The target is a zinc-ribbon domain-containing protein from Pseudomonas protegens, possibly just one domain of it.

Target sequence: MRSNIKAMKNMARARGGDCLSKEYVDSATKLQWQCSIGHTWYAIPHSITQGRWCPECSFLAKCRNEQKRRRYL

The binder is an antibody Fv, numbered sequentially along each chain.

Starting design: VH: EVKLVESGGGLVKPGGSLKLSCAASGFTLSDYQMSWVRQTPEKRLEWVVSINIAGTEYYLDSVKGRFTVSRDNARNILYLQMTSLRSEDTAMYFCARNEQLDGGYIRGMDVWGAGTSVTVSS VL: DVLMTQTPLSLPVSLGDQASISCRSSQTVQLPGGINLLDWFLQKPGQSPKLLIYKASNRFSGVPDRFSGSGSGTDFTLKISRVEAEDLGVYYCFQRYDLQRTFGGGTKLEIK

Predicted starting complex, target first:
């Protein structure tokens, strides 16, 4: 329960990305994250632990779902 | 059909080098996390290396500095360059694909090749 | 490193029996938020491994529903409700929680 930066990196790697920060301070101090396709953003560890991920990928997923609906048939 | 075909295995002396290839068909290699996994003569499975979509490489500690993963996206081939080979590197080497869905977690290794054999012996 | 211990090493069965295979990790393989990064593979004789279960309990596409995975944290189980001849082979658990990903030693499912 102590490998703070290692735990953050493991959490990000499970999503195909990484945590680019070198040091962990606490759950409310922002770290830099990277998703599987290379987008980066800053977020506190608590948000990531609660399930949030790449905001750009979330936006693109919404756009792709709308495209699927439009291609219905 | 989705398929992975490994090649390049063989017999090599300790300290030698070998480059393995994994040809992918039916999907675009650079859209997936890819891995190399080996199986020893004792049938133990060992993860060796992964490369994620962004190109970040993750190595088994015992091969770090000796093995290098790479991709040729134009040819849809994954490579494993092995150097400073040791007898404990003797294994069947498999290439495997991880599937990742939108906003989700990396899923398991869903497609495997048949493997290519590497023997490191004097 | 995360050590993965499978029991039993060999599991002789009769066709139609239920089989149960245990995998225990030396450290948690569960992320914050409850996701268990533990997969199960079957390697049939002469073949490469095939994915059966991912994230502890999710059956991969095409895997028969007689296979089920359960457990969390450090203690995981694969069950086969009615063993068929095509189920024979070696079962491996695999953790991908830690960067040094590791397999269990395998459990050979074989006919009595």
């Amino acid at each position: 329960m102590r490998s703070n930066i290692k735990a953050m990196k493991n959490m990000a790697r499970a999503r195909g990305g990484d945590c680019l920060s070198k040091e962990y301070v606490d759950s409310a101090t922002k770290l830099q994250w990277q998703c599987s396709i290379g987008h980066t953003w800053y977020a506190i560890p608590h948000s990531i632990t609660q399930g949030r991920w790449c905001p750009e990928c979330s936006f693109l997923a919404k756009c792709r779902n709308e495209q699927k609906r439009r291609r219905y048939l | 059909e989705v398929k992975l075909v490994e090649s390049g295995g063989g017999l090599v002396k300790p300290g030698g080098s070998l480059k393995l290839s994994c040809a992918a068909s039916g999907f675009t290699l650079s859209d997936y996390q890819m891995s190399w996994v080996r199986q020893t003569p004792e049938k133990r499975l060992e993860w060796v290396v992964s490369i994620n979509i962004a190109g970040t490489e993750y190595y088994l500690d015992s091969v770090k500095g000796r093995f290098t993963v790479s991709r040729d996206n134009a040819r849809n081939i994954l490579y494993l360059q092995m150097t400073s080979l040791r007898s404990e590197d003797t294994a069947m080497y498999f290439c495997a694909r991880n599937e990742q869905l939108d906003g989700g977690y990396i899923r398991g290794m869903d497609v495997w090749g048949a493997g290519t054999s590497v023997t490191v012996s004097s | 490193d995360v050590l993965m211990t499978q029991t039993p090493l060999s599991l002789p069965v009769s066709l139609g029996d239920q089989a149960s295979i245990s995998c225990r990790s030396s450290q948690t393989v569960q992320l914050p938020g409850g996701i268990n990064l533990l997969d199960w593979f079957l390697q049939k004789p002469g073949q490469s491994p095939k994915l059966l279960i991912y994230k502890a309990s999710n059956r991969f596409s095409g895997v028969p529903d007689r296979f089920s995975g359960s457990g969390s944290g450090t203690d995981f189980t694969l069950k086969i409700s009615r063993v068929e001849a095509e189920d024979l082979g070696v079962y491996y658990c695999f953790q991908r929680y830690d960067l040094q990903r590791t397999f269990g030693g395998g459990t050979k499912l074989e006919i009595k």

The site centers on a target helix bearing K6, N10, M11, R13, A14 and R15, the following loop from G16 to D18, and another loop holding S36 and I37. All structures and binding effects here are model predictions, and experiments might disagree.

## Light-chain position 98

Does light-chain D98->Y retain less affinity than the starting design? Yes, it is predicted to retain less. In CDR-L3, D98 forms a salt bridge with target K6. Tyrosine cannot supply that charge, which may explain the drop, though the variant has no reliable pose to inspect. The starting design remains the current lead.

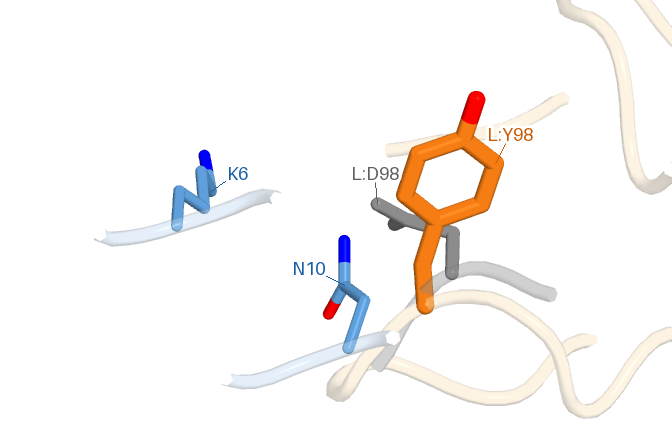
Light-chain D98->Y near target K6 and N10, with the old side chain gray, the new one orange and target residues blue. In every panel, a dashed line is a polar contact in that particular model; some don't hold up in repeat predictions, and the text doesn't count them.

## Heavy-chain position 54

Does heavy-chain A54->G outperform the current lead? No, they are predicted to bind alike. This CDR-H2 residue hydrogen-bonds to target S36 backbone to backbone, which glycine does too. Heavy-chain Y58 and Q100 lose some hydrogen bonds without evident cost. Alanine stays.

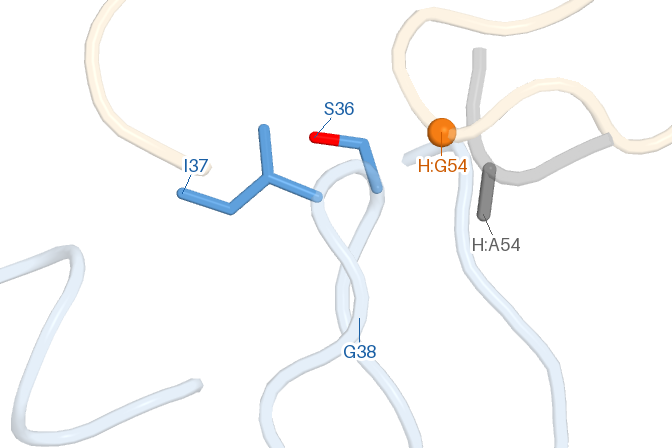
Heavy-chain A54->G near target S36, I37 and G38.

## Heavy-chain position 58

Is heavy-chain Y58->L expected to keep, gain or lose binding? It is likely to lose binding. In CDR-H2, Y58 lies against target R13 and hydrogen-bonds to D18 and the G17 backbone. Leucine's purely hydrocarbon side chain may suit this polar patch poorly, but its placement is uncertain. The swap is dropped.

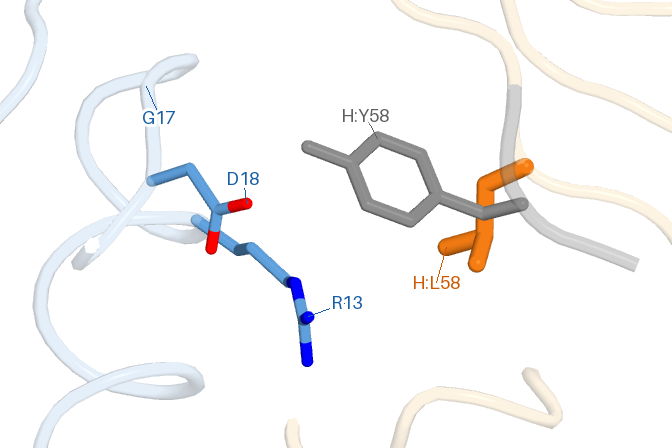
Heavy-chain Y58->L near target R13, G17 and D18.

## Heavy-chain position 105

True or false: heavy-chain Y105->L would boost affinity. False; predicted affinity goes down. In CDR-H3, Y105 rests on target A14 and R15. The leucine variant yields no trustworthy pose, but a flat ring plausibly covers alanine and arginine better than a branched chain does. Tyrosine stays.

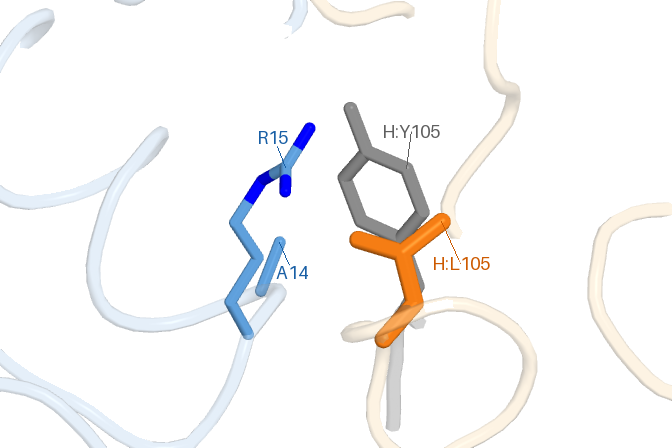
Heavy-chain Y105->L near target A14 and R15.

## Light-chain positions 37 and 99

Should light-chain L37->M + L99->E be avoided? No, the pair boosts predicted binding. In CDR-L1, methionine touches target A14 just as leucine did. In CDR-L3, glutamate turns a packing contact with target R13 into a salt bridge. Charge pairing is an appealing explanation, although neither swap is tested alone. Both enter the current lead.

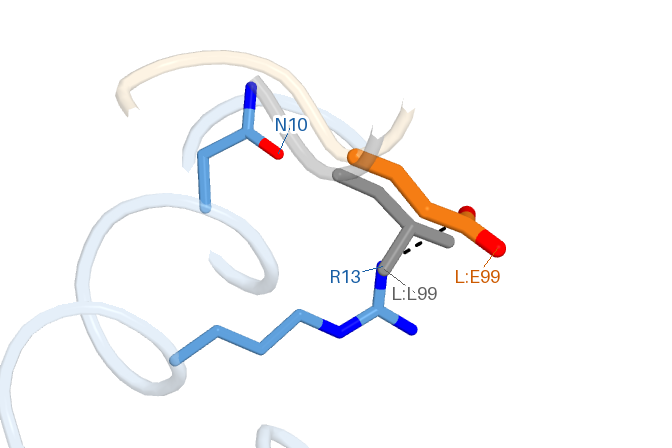
Light-chain L99->E near target N10 and R13.

## Heavy-chain position 58 again

Does heavy-chain Y58->D retain less affinity than the current lead? No, it is predicted to hold far more, and is carried forward. In this background Y58 only packs against target R13, and aspartate merely grazes it. Light-chain Y97 gains a backbone hydrogen bond to R13, while light-chain E99 loses its salt bridge and light-chain R101 now sits near R13's like charge.

These contacts do not fully explain the gain. A small acid may give R13 room and a favorable charge nearby, whereas leucine offers no such charge.

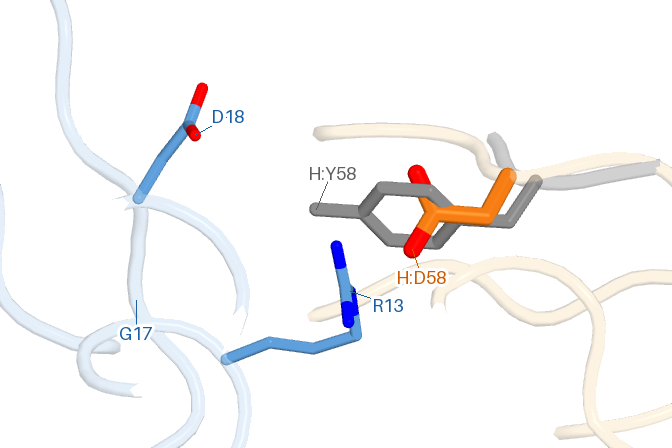
Heavy-chain Y58->D near target R13, G17 and D18.

## Light-chain position 32

Does light-chain P32->Q outperform the current lead? No, their modelled binding is similar. In CDR-L1, proline touches target M11; glutamine instead reaches M1 and hydrogen-bonds to S3, while light-chain L31 picks up A14. One set of contacts seems to offset the other, and proline stays.

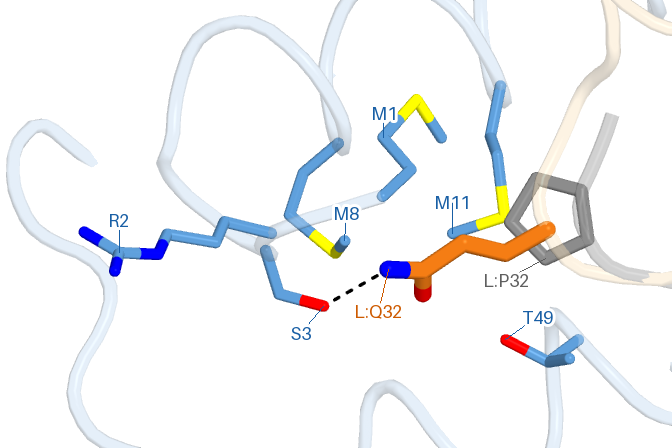
Light-chain P32->Q near target M1, S3 and M11.

## Heavy-chain positions 56 and 105

What is expected of heavy-chain T56->K + Y105->W: binding kept, gained or lost? A gain is likely. In CDR-H2, threonine only skims target D18 and Q34, while the longer, positive lysine lies against acidic D18. Tryptophan gives up tyrosine's hydrogen bond to target R15 but still covers A14 and R15, with a broader ring. Either swap could be responsible, and both join the current lead.

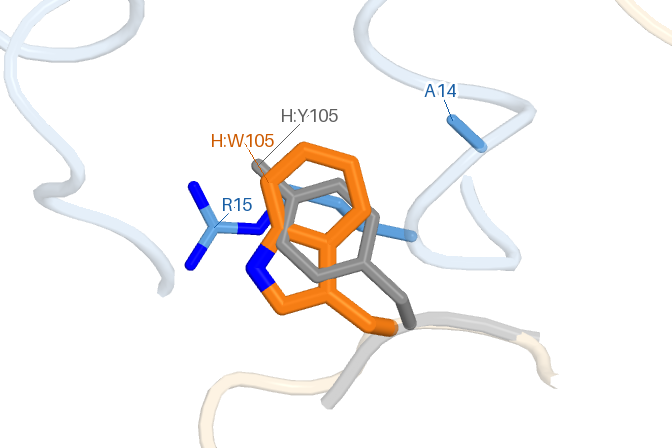
Heavy-chain Y105->W near target A14 and R15.

## Heavy-chain 105 and light-chain 101

True or false: heavy-chain W105->K + light-chain R101->E would raise affinity. False; predicted affinity falls sharply. In CDR-L3, glutamate replaces a like-charge encounter with target R13 by a salt bridge, and heavy-chain D58 forms one too. But lysine loses tryptophan's contact with target A14 and brings positive charge beside R15. Heavy-chain Q100 and I106 and light-chain Y97 also lose contacts. Disruption around the helix probably outweighs the new bridges, and neither swap is kept.

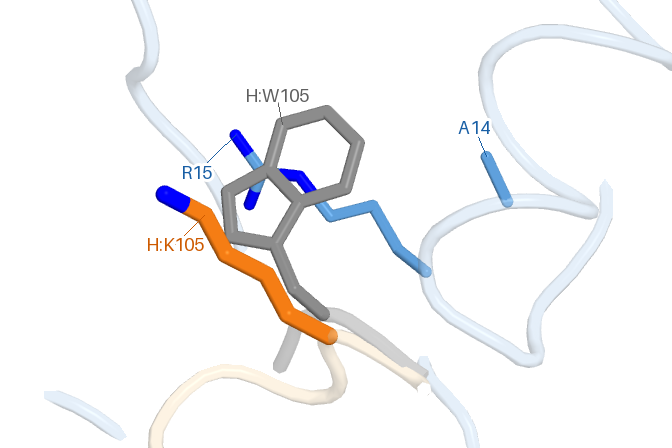
Heavy-chain W105->K near target A14 and R15.

## Heavy-chain 53 and light-chain 97

Should heavy-chain I53->V + light-chain Y97->H be avoided? Not necessarily; the pair is predicted to be neutral. The shorter valine in CDR-H2 keeps target I37 but loses S36. Histidine in CDR-L3 preserves tyrosine's packing on target N10 and its backbone hydrogen bond to R13. The current lead is unchanged.

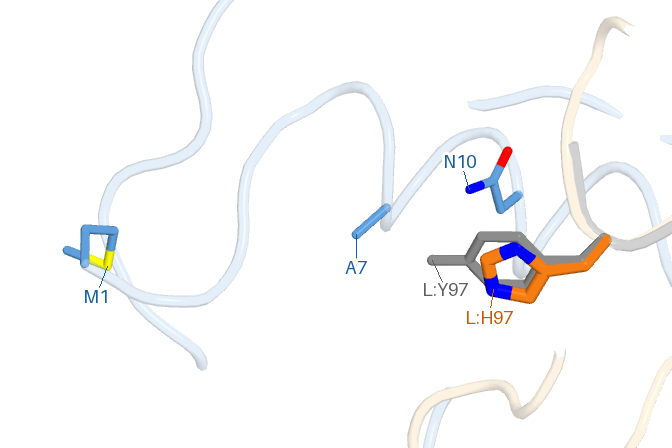
Light-chain Y97->H near target M1, A7 and N10.

## Heavy-chain 104 and light-chain 31

Does heavy-chain G104->R + light-chain L31->P retain less affinity? Yes, far less is predicted, so both are dropped. Like glycine, arginine in CDR-H3 only brushes target A14 and R15. In CDR-L1, leucine contacts target N10 and M11, while proline keeps only M11. These modest changes hardly explain the loss; removing glycine or adding proline may strain a loop.

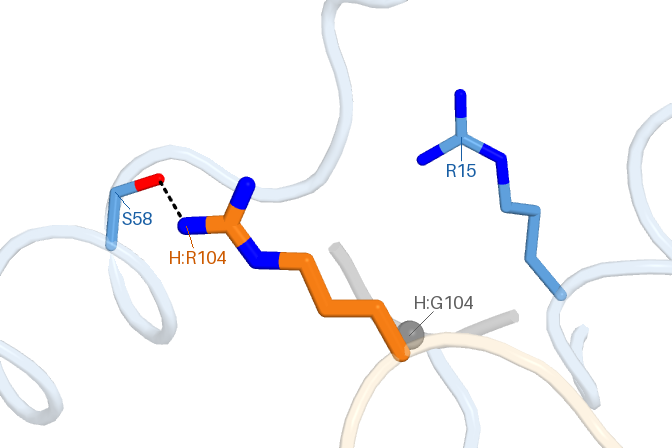
Heavy-chain G104->R near target R15 and S58.

## Light-chain positions 31 and 33

Does light-chain L31->I + G33->Y outperform the current lead? No, it underperforms in the prediction. Tyrosine reaches target T49, Q50 and G51, where glycine only grazed T49. Light-chain P32 also gains T49, and heavy-chain D58 bridges to R13. Isoleucine, however, loosens leucine's hold on target N10 and M11. That helix contact may matter more than the additions, and neither swap is kept.

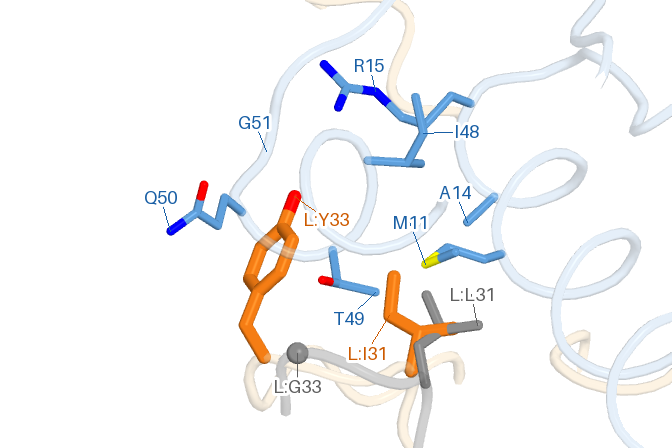
Light-chain L31->I + G33->Y near target M11, A14, T49, Q50 and G51.

## Heavy-chain 103 and light-chain 101

Would heavy-chain G103->R + light-chain R101->N keep, gain or lose binding? It is likely to keep it. In CDR-H3, glycine's backbone hydrogen bond to target R15 gives way to a bond from arginine to the target G51 backbone. Asparagine removes the like charge beside target R13 without making a stable contact, while heavy-chain D58 bridges to R13 and light-chain E99 packs against it. Gains and losses may cancel; the current lead stands.

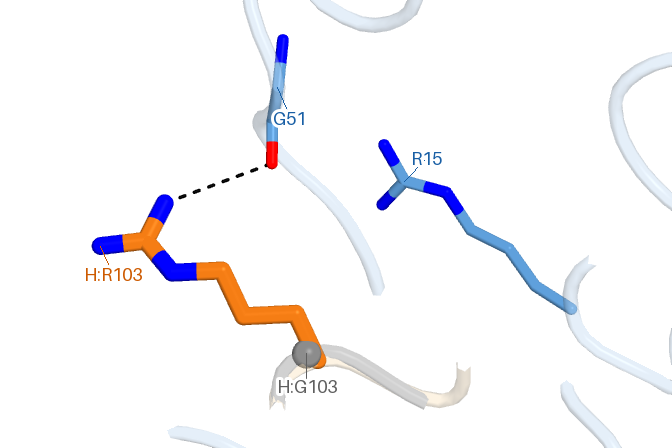
Heavy-chain G103->R near target R15 and G51.

## Heavy-chain positions 58 and 103

True or false: heavy-chain D58->A + G103->L would boost affinity. False; computed affinity goes down. Alanine loses aspartate's faint contact with target R13. Leucine preserves the backbone bond to target R15, and heavy-chain K56 gains a salt bridge with D18. The drop fits a role for negative charge at 58, though leucine's bulk could also contribute. Both are discarded.

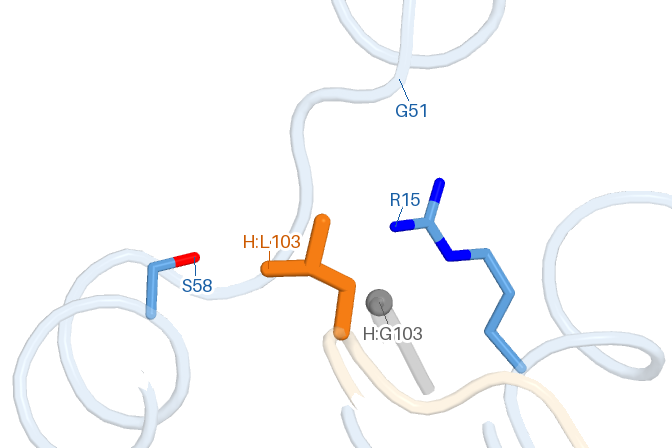
Heavy-chain G103->L near target R15, G51 and S58.

## Heavy-chain positions 53 and 105

Should heavy-chain I53->N + W105->E be avoided? Yes, predicted binding drops steeply. Asparagine still contacts target S36 and I37, but glutamate scarcely reaches A14 and R15, despite opposing R15's charge. Heavy-chain Q100 loses its hydrogen bonds to target R15 and S36, and heavy-chain G103 its bond to R15. The ring may help seat all of CDR-H3, though asparagine's share is unknown. Neither swap is kept.

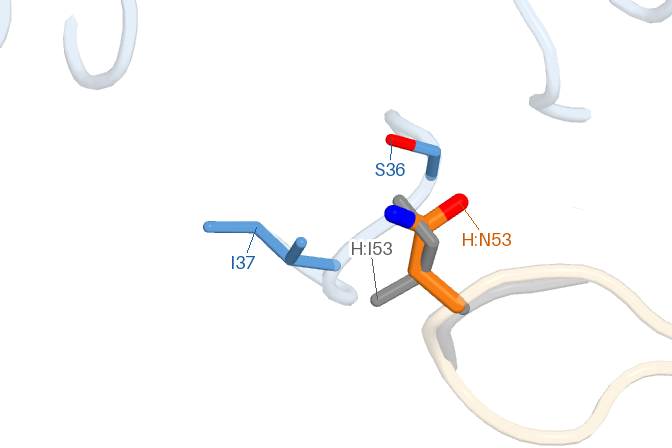
Heavy-chain I53->N near target S36 and I37.

## Heavy-chain positions 56 and 105 again

Does heavy-chain K56->S + W105->G retain less affinity? Yes, it is predicted to retain far less. Serine shortens the side chain that meets target D18, and glycine removes the ring covering A14 and R15. No dependable pose emerges, so the two effects cannot be separated. Both are dropped.

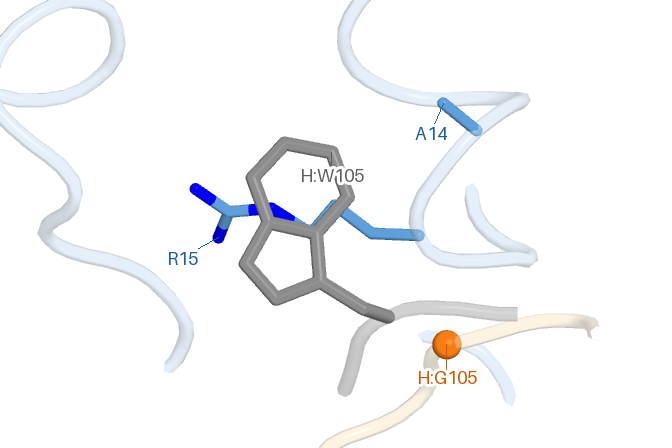
Heavy-chain W105->G near target A14 and R15.

## What the target wants

The best design carries heavy-chain T56->K + Y58->D + Y105->W and light-chain L37->M + L99->E. It is predicted to bind far better than the start, with a confidently modelled interface.

Final design: VH: EVKLVESGGGLVKPGGSLKLSCAASGFTLSDYQMSWVRQTPEKRLEWVVSINIAGKEDYLDSVKGRFTVSRDNARNILYLQMTSLRSEDTAMYFCARNEQLDGGWIRGMDVWGAGTSVTVSS VL: DVLMTQTPLSLPVSLGDQASISCRSSQTVQLPGGINMLDWFLQKPGQSPKLLIYKASNRFSGVPDRFSGSGSGTDFTLKISRVEAEDLGVYYCFQRYDEQRTFGGGTKLEIK

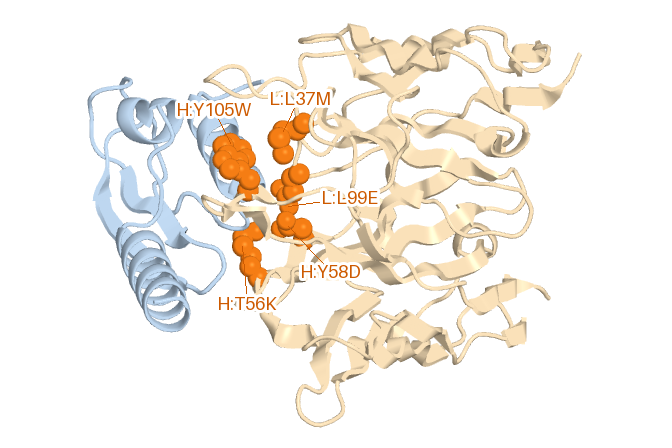
The final complex, with the target pale blue, the binder pale orange and side chains that differ from the start as orange spheres.

The predictions favor an aromatic ring at heavy-chain 105, over target A14 and R15. Around it, heavy-chain Q100, G103 and I106 hydrogen-bond to the end of the helix, while heavy-chain N52, I53 and A54 hold target G16, S36 and I37.

They also favor aspartate at heavy-chain 58 near target R13, the largest gain from a single swap, and aspartate at light-chain 98 for target K6. Heavy-chain K56 and light-chain M37 and E99 are supported only as members of pairs. Light-chain L31 appears worth keeping against target N10 and M11, while light-chain 32 and 97 and heavy-chain 54 tolerate some change.

The predictions argue against nonaromatic residues at heavy-chain 105, leucine at heavy-chain 58, and combining heavy-chain G104->R with light-chain L31->P. Extra salt bridges do not rescue designs that loosen their hold on the target helix.